Side-chain swaps in a nanobody against a phosphatase-domain protein

The starting design is a 115-residue nanobody modelled against several loops and the adjoining helix ends of its target, a phosphotyrosine protein phosphatase I domain-containing protein from unclassified Deltaproteobacteria.

Target sequence: MKKVIFLCLGNSCRSQMAEAFAKMYGKGIIEAYSAGARPAGYVHSHTVTVMNEVGVNLGGHTSKPIDRNFLEQMDWVVTMTRESRAVVSSLPSHIHCVHWDVDDPVFVFGKEERVLQAFRLTRDHIKKKVLALIEDIKQRD

Starting design: QVQLVESGGGLVQAGGSLRLSCAASGFTIRNALLAWYRQAPGKEREWVAAIFEIYDIIKYADSVKGRFTISRDNAKNTVYLQMNSLKPEDTAVYYCYVLGRRSYWGQGTQVTVSA

Folding the sequences together gives this model.
């Protein structure tokens, strides 16, 4: 199995969604992890809500800081925030480093339905990215 | 147990000022998204302002930019809304909102701006 870590800013939304989808759809292929450049210390309630809507339980998921030594053990490092790019650029060259341009719904304000819809759009975008990554990993073996 | 208690509402003439407070207990506000919402009679609740310190976010609805200021005092575990140059259309119940591991609403405080 390939070890894959997903990095975002808070480890409270985007990277939690990615880890969960990778665990679900990459079973037997991916060993999935996540971390944050500035960890929130919790998984956002809206993240939990929108993942539950698609049958994904985030129970046991935590918001954690990036550990450089742990990154060095990965086969793939996927970043979704500029704050993690510096640490990723210093990793050994055998590690596959990928950047995903995925909107952070934390920056969307307004009516609760508008905010939840932003989290749903991010969820669906992340799912597509994870499925494509799984296929890329399978083809490279 | 998390509690949010708003205070500082009242009746004020147009052009006046009020400062709303929302004291939080049961969690530290430092790591949470903190916001103010308001609801006028017969209207949907609308967002007013937000502060999310960990990500350096401070944002305002267009209708209040330049007149309202959101701030926090971590030592008092309290978020504030300074409302200046008040207009009759600012009349509403103002609610404190916290988004973190769970979402919480305060009970609201009435602001009434007379012409």
């Amino acid at each position: 199995m390939k070890k894959v870590i997903f990095l975002c800013l808070g480890n409270s939304c985007r990277s939690q969604m990615a880890e969960a989808f990778a665990k679900m759809y990459g079973k037997g292929i991916i060993e999935a992890y996540s971390a944050g450049a500035r960890p929130a210390g919790y998984v956002h309630s809206h993240t939990v809500t929108v993942m539950n809507e698609v049958g994904v339980n985030l129970g046991g998921h935590t918001s954690k800081p990036i550990d450089r030594n742990f990154l060095e053990q990965m086969d793939w490092v996927v970043t979704m925030t500029r704050e993690s790019r510096a640490v990723v650029s210093s990793l050994p060259s055998h590690i596959h480093c990928v950047h995903w341009d995925v909107d952070d719904p934390v920056f969307v304000f307004g009516k609760e339905e508008r905010v939840l819809q932003a989290f749903r759009l991010t969820r669906d975008h992340i799912k597509k990215k994870v499925l494509a990554l799984i296929e890329d990993i399978k083809q490279r073996d | 147990q998390v509690q949010l208690v708003e205070s500082g509402g009242g009746l004020v003439q147009a052009g006046g000022s009020l400062r709303l407070s929302c004291a939080a207990s049961g969690f530290t506000i430092r790591n949470a998204l903190l916001a103010w919402y308001r609801q006028a009679p017969g209207k949907e609740r609308e967002w007013v302002a937000a502060i999310f310190e960990i990500y350096d976010i401070i944002k305002y609805a267009d209708s209040v930019k330049g007149r309202f200021t959101i701030s926090r005092d971590n030592a008092k575990n309290t978020v504030y809304l300074q409302m200046n140059s008040l207009k009759p259309e600012d009349t509403a119940v103002y609610y404190c909102y916290v988004l973190g591991r769970r979402s919480y609403w305060g009970q609201g405080t009435q602001v009434t701006v007379s012409a």

Numbering runs sequentially along each chain and follows no antibody scheme. The binder's Leu33, Trp47, Ala50, Ile57 and Lys59 gather around target Phe109. Its CDR2 loop reaches target Leu9 and Arg38, while CDR3 lies along target Tyr42, Ser45 and His46. All structures and outcomes here come from computation, with nothing measured in an assay. Each trial makes one or more swaps in the incumbent, the best design so far.

1. Hypothetically, would F52S with S103A make this nanobody better or worse at binding? Far worse, the prediction says. In the incumbent, binder Phe52 rests against target Val106 and binder Ser103 grazes target Ser45. The variant cannot be placed reliably, so there are no new contacts to compare. Losing the large ring may leave a gap, but the two swaps are not tested apart.

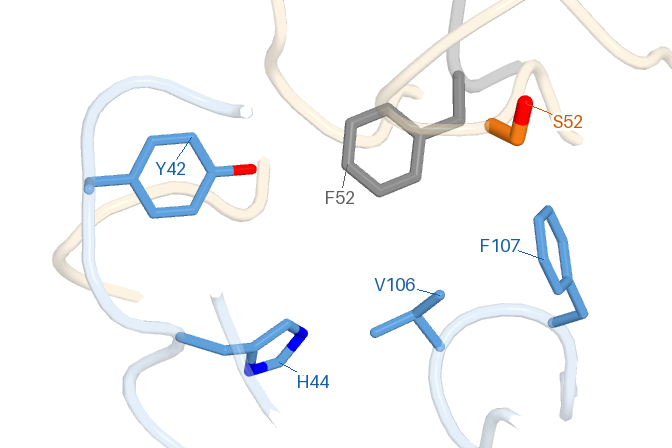
F52S is shown near target Tyr42, Val106 and Phe107, with the old side chain gray, the new one orange and target residues blue. Each close-up shows one of several predicted models, with close polar atoms joined by dashes; the discussion ignores those that don't recur across predictions.

2. Would F52H, I54V and R102H hurt how the binder sticks? Yes, they are predicted to hurt. Binder His52 only brushes target Val106, where phenylalanine sits snugly, and binder Arg101 loses its hydrogen bond to the backbone of target Gly41. Binder Val54 keeps the backbone hydrogen bond to target Arg38, and position 102 stays peripheral. The looser fit at 52 may contribute.

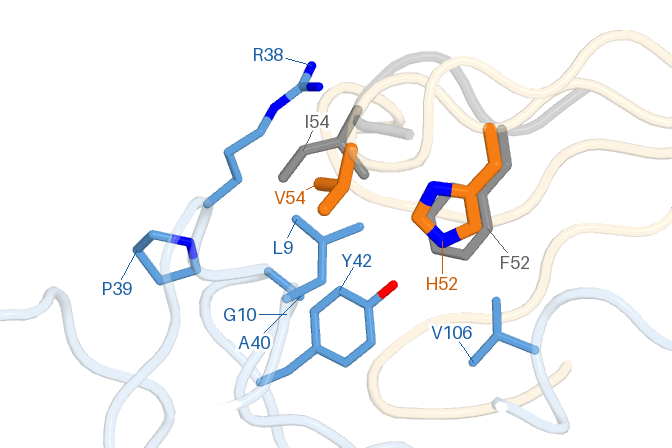
I54V and F52H are shown with target Arg38, Ala40, Tyr42 and Val106.

3. Which word suits the S103K variant's predicted binding, stronger or weaker? Stronger. Where serine hardly reaches target Ser45, the long, positive Lys103 lies against target Glu112 and forms a salt bridge with it. This charge pairing probably outweighs the losses elsewhere, including the contact of binder Tyr55 with target Gly10. S103K is carried forward.

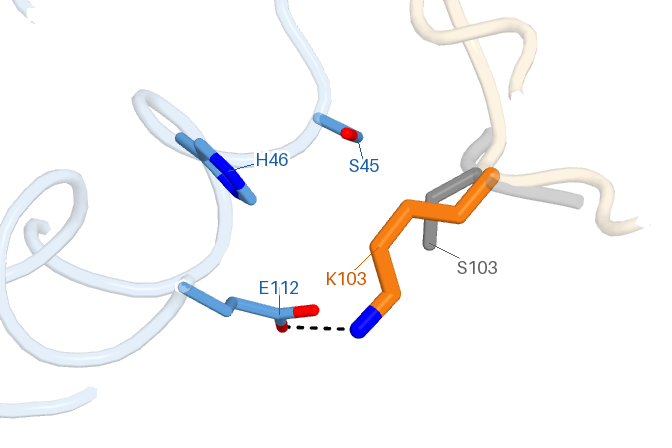
S103K is shown with target Ser45, His46 and Glu112.

4. Is there any binding benefit from I54Q, Y97H and L99M? None, as the set is a predicted liability. Binder Leu99 sits against target His44 and His46, whereas Met99 meets target Tyr42 and Phe109. Binder His97 loses the tyrosine's light touch on target His46 and Glu112, and Gln54 gives up contact with target Ala40. The pose shifts, and binder Asn31 and Tyr37 lose hydrogen bonds, so the cost may be spread across the interface.

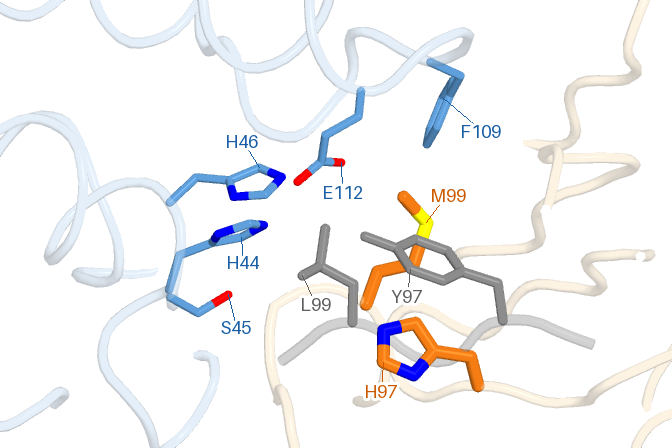
L99M and Y97H are shown with target His44, His46, Phe109 and Glu112.

5. Which should bind more tightly, the incumbent or a variant with F52M, I54Y and G100N? The incumbent, by prediction. Binder Gly100 makes a backbone-to-backbone hydrogen bond with target Ser45, which Asn100 trades for contact with target Tyr42. Binder Met52 touches the target only lightly, and Tyr54 keeps the bond to target Arg38. The missing backbone bond is a plausible cause, though it is not isolated.

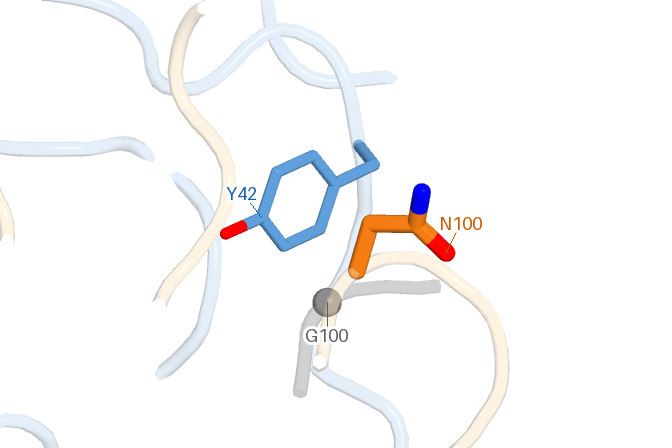
G100N is shown with target Tyr42.

6. Is binding lost with L99I, G100S and R102T? No, the model predicts a gain. Binder Ile99 retains leucine's contacts with target His44 and His46 and adds Ser45. Binder Ser100 reaches target Tyr42 while preserving the backbone bond to Ser45, and Thr102 stays at the margin. CDR3 seems to fit more closely without giving up its anchor. All three swaps join the incumbent.

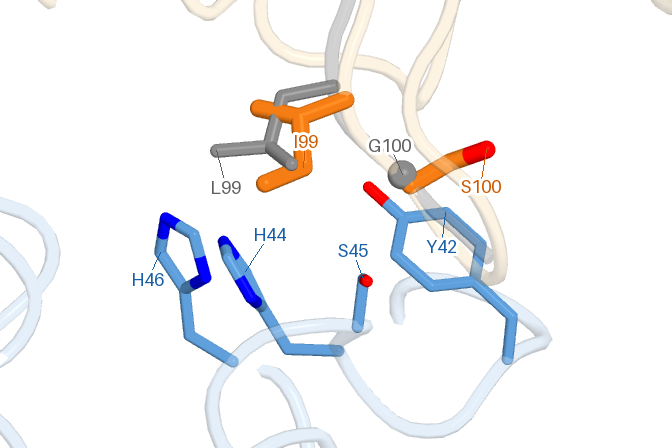
L99I and G100S are shown with target Tyr42, His44, Ser45 and His46.

7. Hypothetically, would A50D, I99T and R101I leave the nanobody worse at holding its target, or better? Much worse in the model, which finds no dependable placement. In the incumbent, binder Ala50 touches target Phe109, Ile99 covers target His44 to His46, and Arg101 makes only glancing contact. A carboxylate beside a phenyl ring is likely costly, and threonine offers less nonpolar surface than isoleucine, but both explanations are inferences.

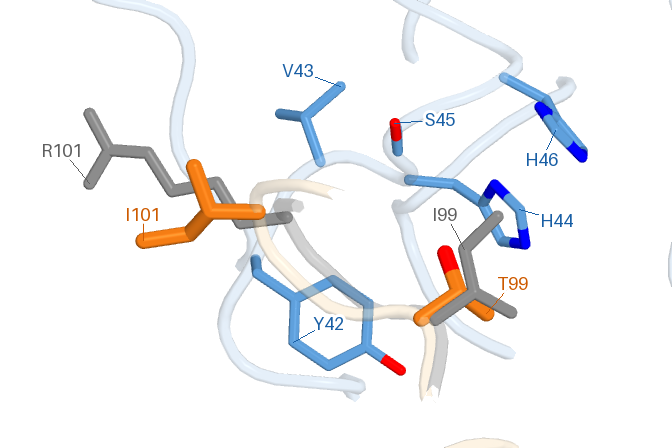
I99T and R101I, laid onto the earlier design's pose, are shown with target Tyr42 through His46.

8. Would L33P, F52Q and I99A hurt the binder's grip? Yes, they are predicted to hurt badly. Binder Pro33 loses leucine's contact with target Phe109, and Ala99 only skims the stretch that isoleucine covers. Position 52 remains loosely engaged. Two nonpolar contacts thin out together, and new backbone hydrogen bonds to target Arg38 and Ser45 apparently cannot compensate.

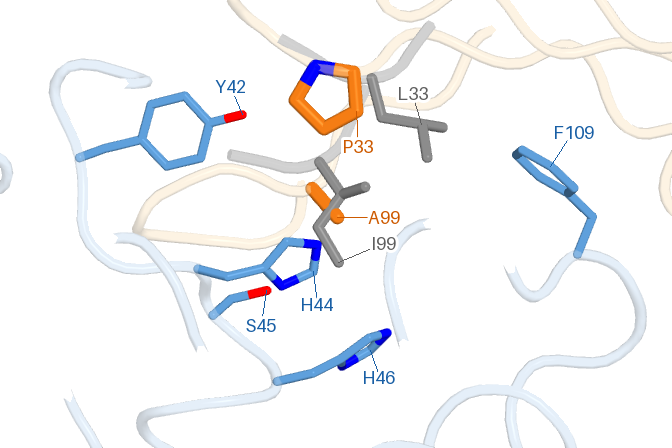
I99A and L33P are shown with target Tyr42, His44, His46 and Phe109.

9. Is binding expected to be stronger or weaker with D56Y and R101F? Far weaker. Binder Asp56 forms a salt bridge with target Arg38, while Tyr56 lies against that arginine and hydrogen bonds to it without a countercharge. Binder Phe101, like the arginine it replaces, just grazes the target. The lost charge pair is the likelier cause, although the swaps come together.

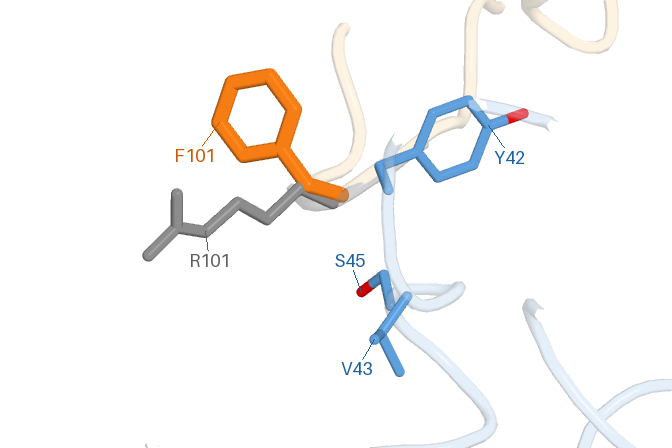
R101F is shown with target Tyr42, Val43 and Ser45.

10. Does R101H bring any binding benefit? Neither benefit nor harm is predicted, and the incumbent stays. Both side chains merely brush target Tyr42, Val43 and Ser45, so the full positive charge seems dispensable. That adds to the suspicion on D56Y in trial 9, though phenylalanine need not behave like histidine.

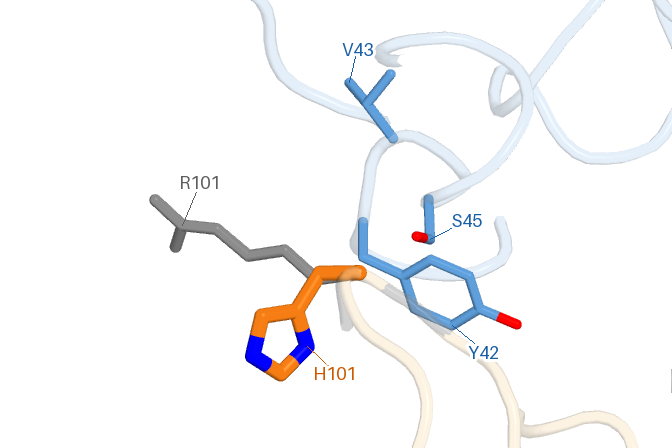
R101H is shown with target Tyr42, Val43 and Ser45.

11. Between the incumbent and a variant with F52L and K59R, which is predicted to bind more tightly? The variant. Binder Leu52 lightly touches target Val106 and Phe107 instead of Tyr42 and Val106, and Arg59 rests on target Phe109 as lysine does. The clearer change is at binder Tyr55, which leaves target Val106 to lie against Arg38 and hydrogen bond to its backbone. The gain may therefore be indirect. Both swaps are kept.

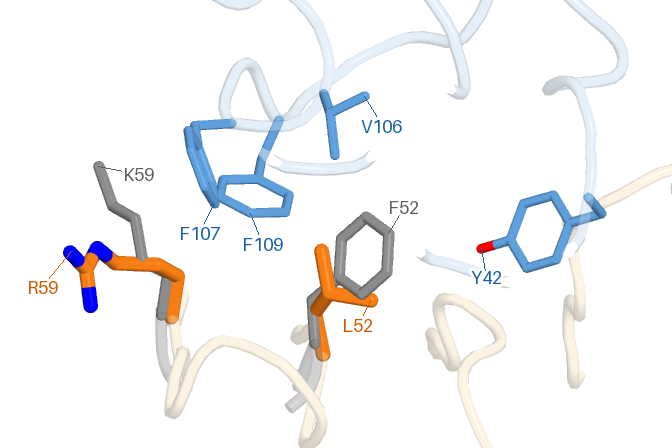
F52L and K59R are shown with target Tyr42, Val106, Phe107 and Phe109.

12. Is binding lost with I54Y, S100W and K103Q? Yes, predicted binding declines sharply. Binder Gln103 hydrogen bonds to target His46 in place of the salt bridge to Glu112. Bulky Trp100 still meets target Tyr42 but loses the backbone bond to Ser45, and binder Ile99 lifts off target Ser45 and His46. Binder Tyr54 retains the bond to target Arg38, so the damage probably lies in CDR3.

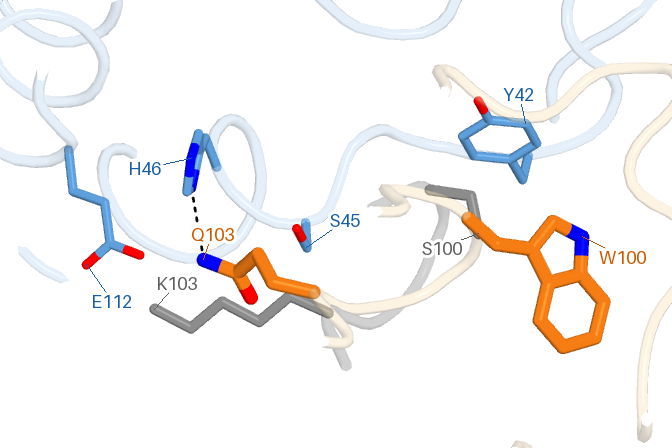
K103Q and S100W are shown with target Tyr42, Ser45, His46 and Glu112.

13. Hypothetically, would A32Q leave the nanobody better or worse at binding? Worse, as computed. Either side chain scarcely meets target Tyr42, but the neighbours change: binder Asn31 loses its hydrogen bond to the backbone of target Ala40, and binder Leu33 leaves target Phe109. CDR2 contacts also rearrange. The larger residue may be disturbing the way CDR1 sits.

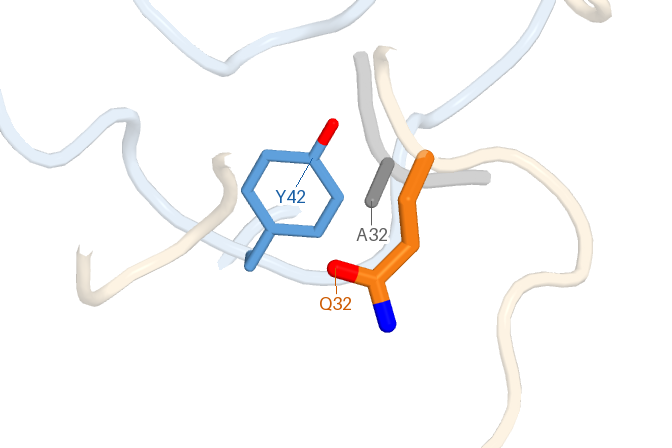
A32Q is shown with target Tyr42.

14. Would I54W hurt how the binder sticks? No, the model suggests no real effect. Binder Trp54 keeps isoleucine's backbone hydrogen bond to target Arg38, leans on that residue and adds a hydrogen bond to the backbone of target Pro39. The contacts do not explain why these additions bring no gain. The incumbent keeps Ile54.

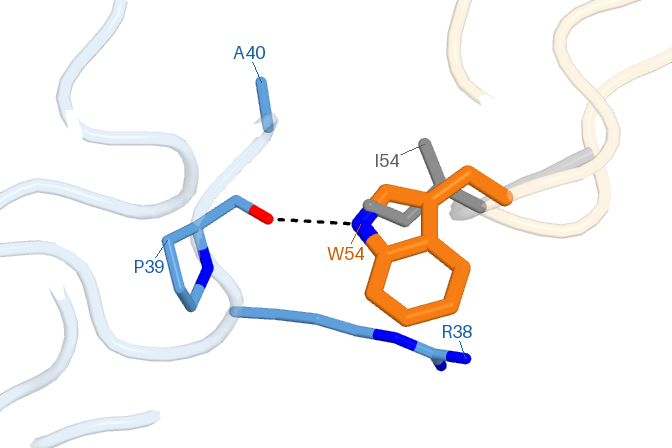
I54W is shown with target Arg38, Pro39 and Ala40.

15. Which describes modelled binding with I57Q and Y97T, stronger or weaker? Weaker. Binder Ile57 spans target Phe107 and Phe109, whereas polar Gln57 holds only Phe107. Binder Tyr97 hydrogen bonds to target Glu112 in the incumbent, but the shorter Thr97 makes no lasting contact. Binder Leu33 also leaves Phe109 as Leu52 moves onto it. Either swap could account for the decline.

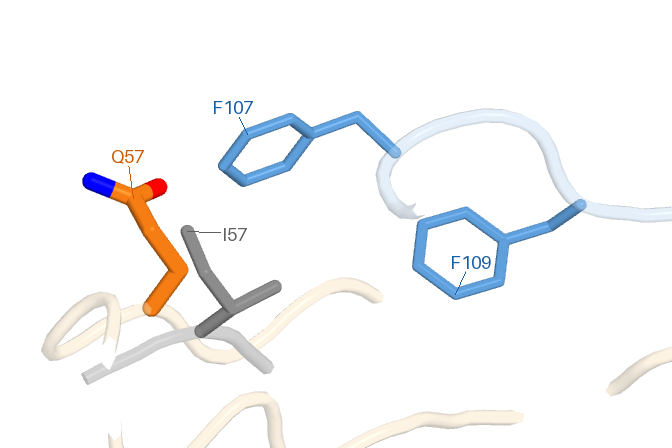
I57Q is shown with target Phe107 and Phe109.

16. Is there any binding benefit from Y55E? None, and the predicted cost is large. Binder Tyr55 nestles against target Leu9, Arg38 and Phe107 and hydrogen bonds to the Arg38 backbone. With glutamate, the model settles on no trustworthy arrangement. This single swap suggests that the partly nonpolar site suits an aromatic ring much better than an acid, despite the nearby arginine.

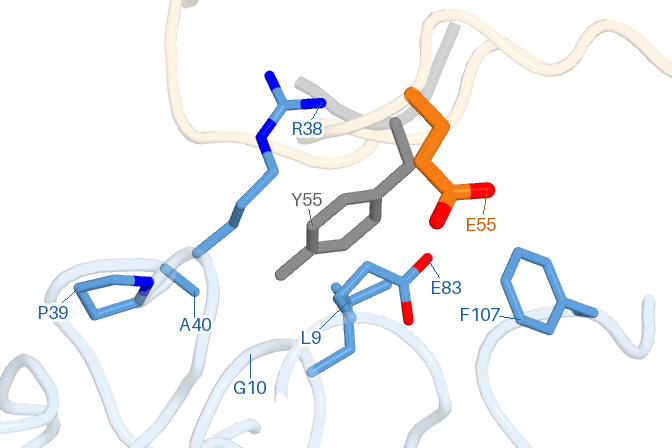
Y55E is shown with target Leu9, Arg38, Glu83 and Phe107.

17. Which should hold the target more tightly, a variant with Y55E and S100L or the incumbent? The incumbent, by a wide predicted margin. Binder Glu55 touches target Leu9 and Phe107, but loses the tyrosine's contacts with Arg38 and sits near target Asp104, where like charges probably repel. Binder Leu100 preserves serine's contacts, while Asn31 and Tyr97 lose hydrogen bonds. Given trial 16, Y55E is probably enough to explain the drop.

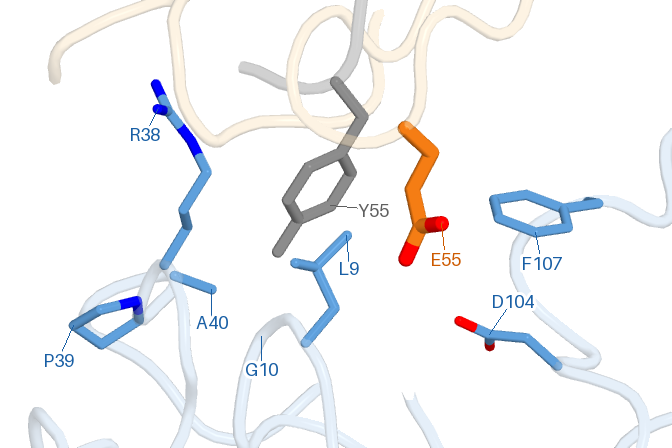
Y55E is shown with target Leu9, Arg38, Asp104 and Phe107.

18. Is binding lost with A32M and I99H? Yes, computed binding falls steeply. Binder His99 covers the same residues as isoleucine and adds a hydrogen bond to target Ser45, while Met32 stays marginal. However, binder Tyr97 loses its bond to target Glu112, and binder Lys103 no longer lies snugly against it. Binder Asn31 loses its bond to target Ala40, as with A32Q. Both larger residues may be displacing their neighbours.

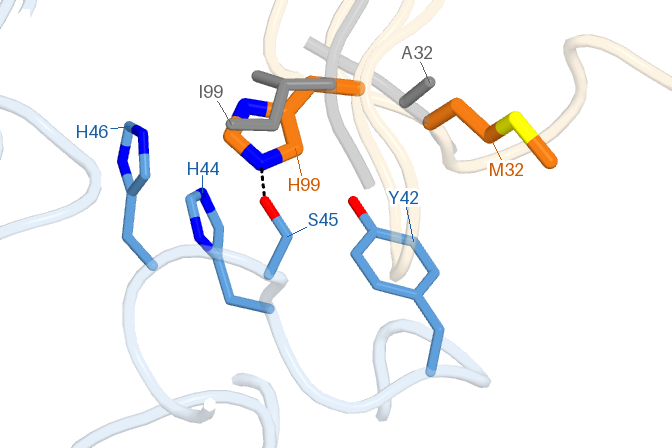
I99H and A32M are shown with target Tyr42, His44, Ser45 and His46.

The best design overall comes from trial 11 and carries F52L, K59R, L99I, G100S, R102T and S103K. It is predicted to bind far better than the start, and its interface is modelled with confidence.

Final design: QVQLVESGGGLVQAGGSLRLSCAASGFTIRNALLAWYRQAPGKEREWVAAILEIYDIIRYADSVKGRFTISRDNAKNTVYLQMNSLKPEDTAVYYCYVISRTKYWGQGTQVTVSA

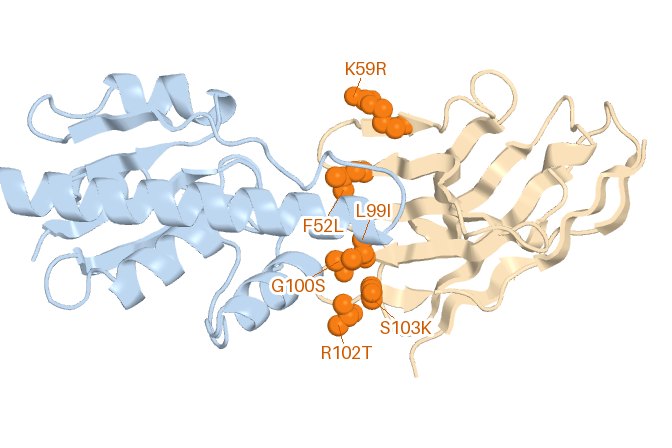
The whole final complex is shown with the target pale blue, the binder pale orange and side chains that differ from the start as orange spheres.

The predictions favor a largely nonpolar cradle for target Phe109, built from binder Leu33, Trp47, Ala50 and Ile57 together with Arg59, which is tested only alongside Leu52. Nearby, binder Tyr37 bonds to the backbone of target Gly110, and binder Glu44 pairs with target Lys111. CDR2 does best with tyrosine at 55, among target Leu9, Arg38 and Phe107, and probably with aspartate retained at 56.

In CDR3, they favor lysine at 103 to pair with target Glu112, the one gain traced to a single swap. Combined swaps also point to tyrosine at 97, isoleucine at 99 against target His44 to His46, and a residue such as serine at 100 that preserves the backbone bond to target Ser45. Binder positions 54 and 101 accept tryptophan and histidine, respectively, without benefit. The clearest things to avoid are glutamate at 55 and added bulk at 32, followed, less certainly, by polar or charged replacements for the nonpolar residues around target Phe109.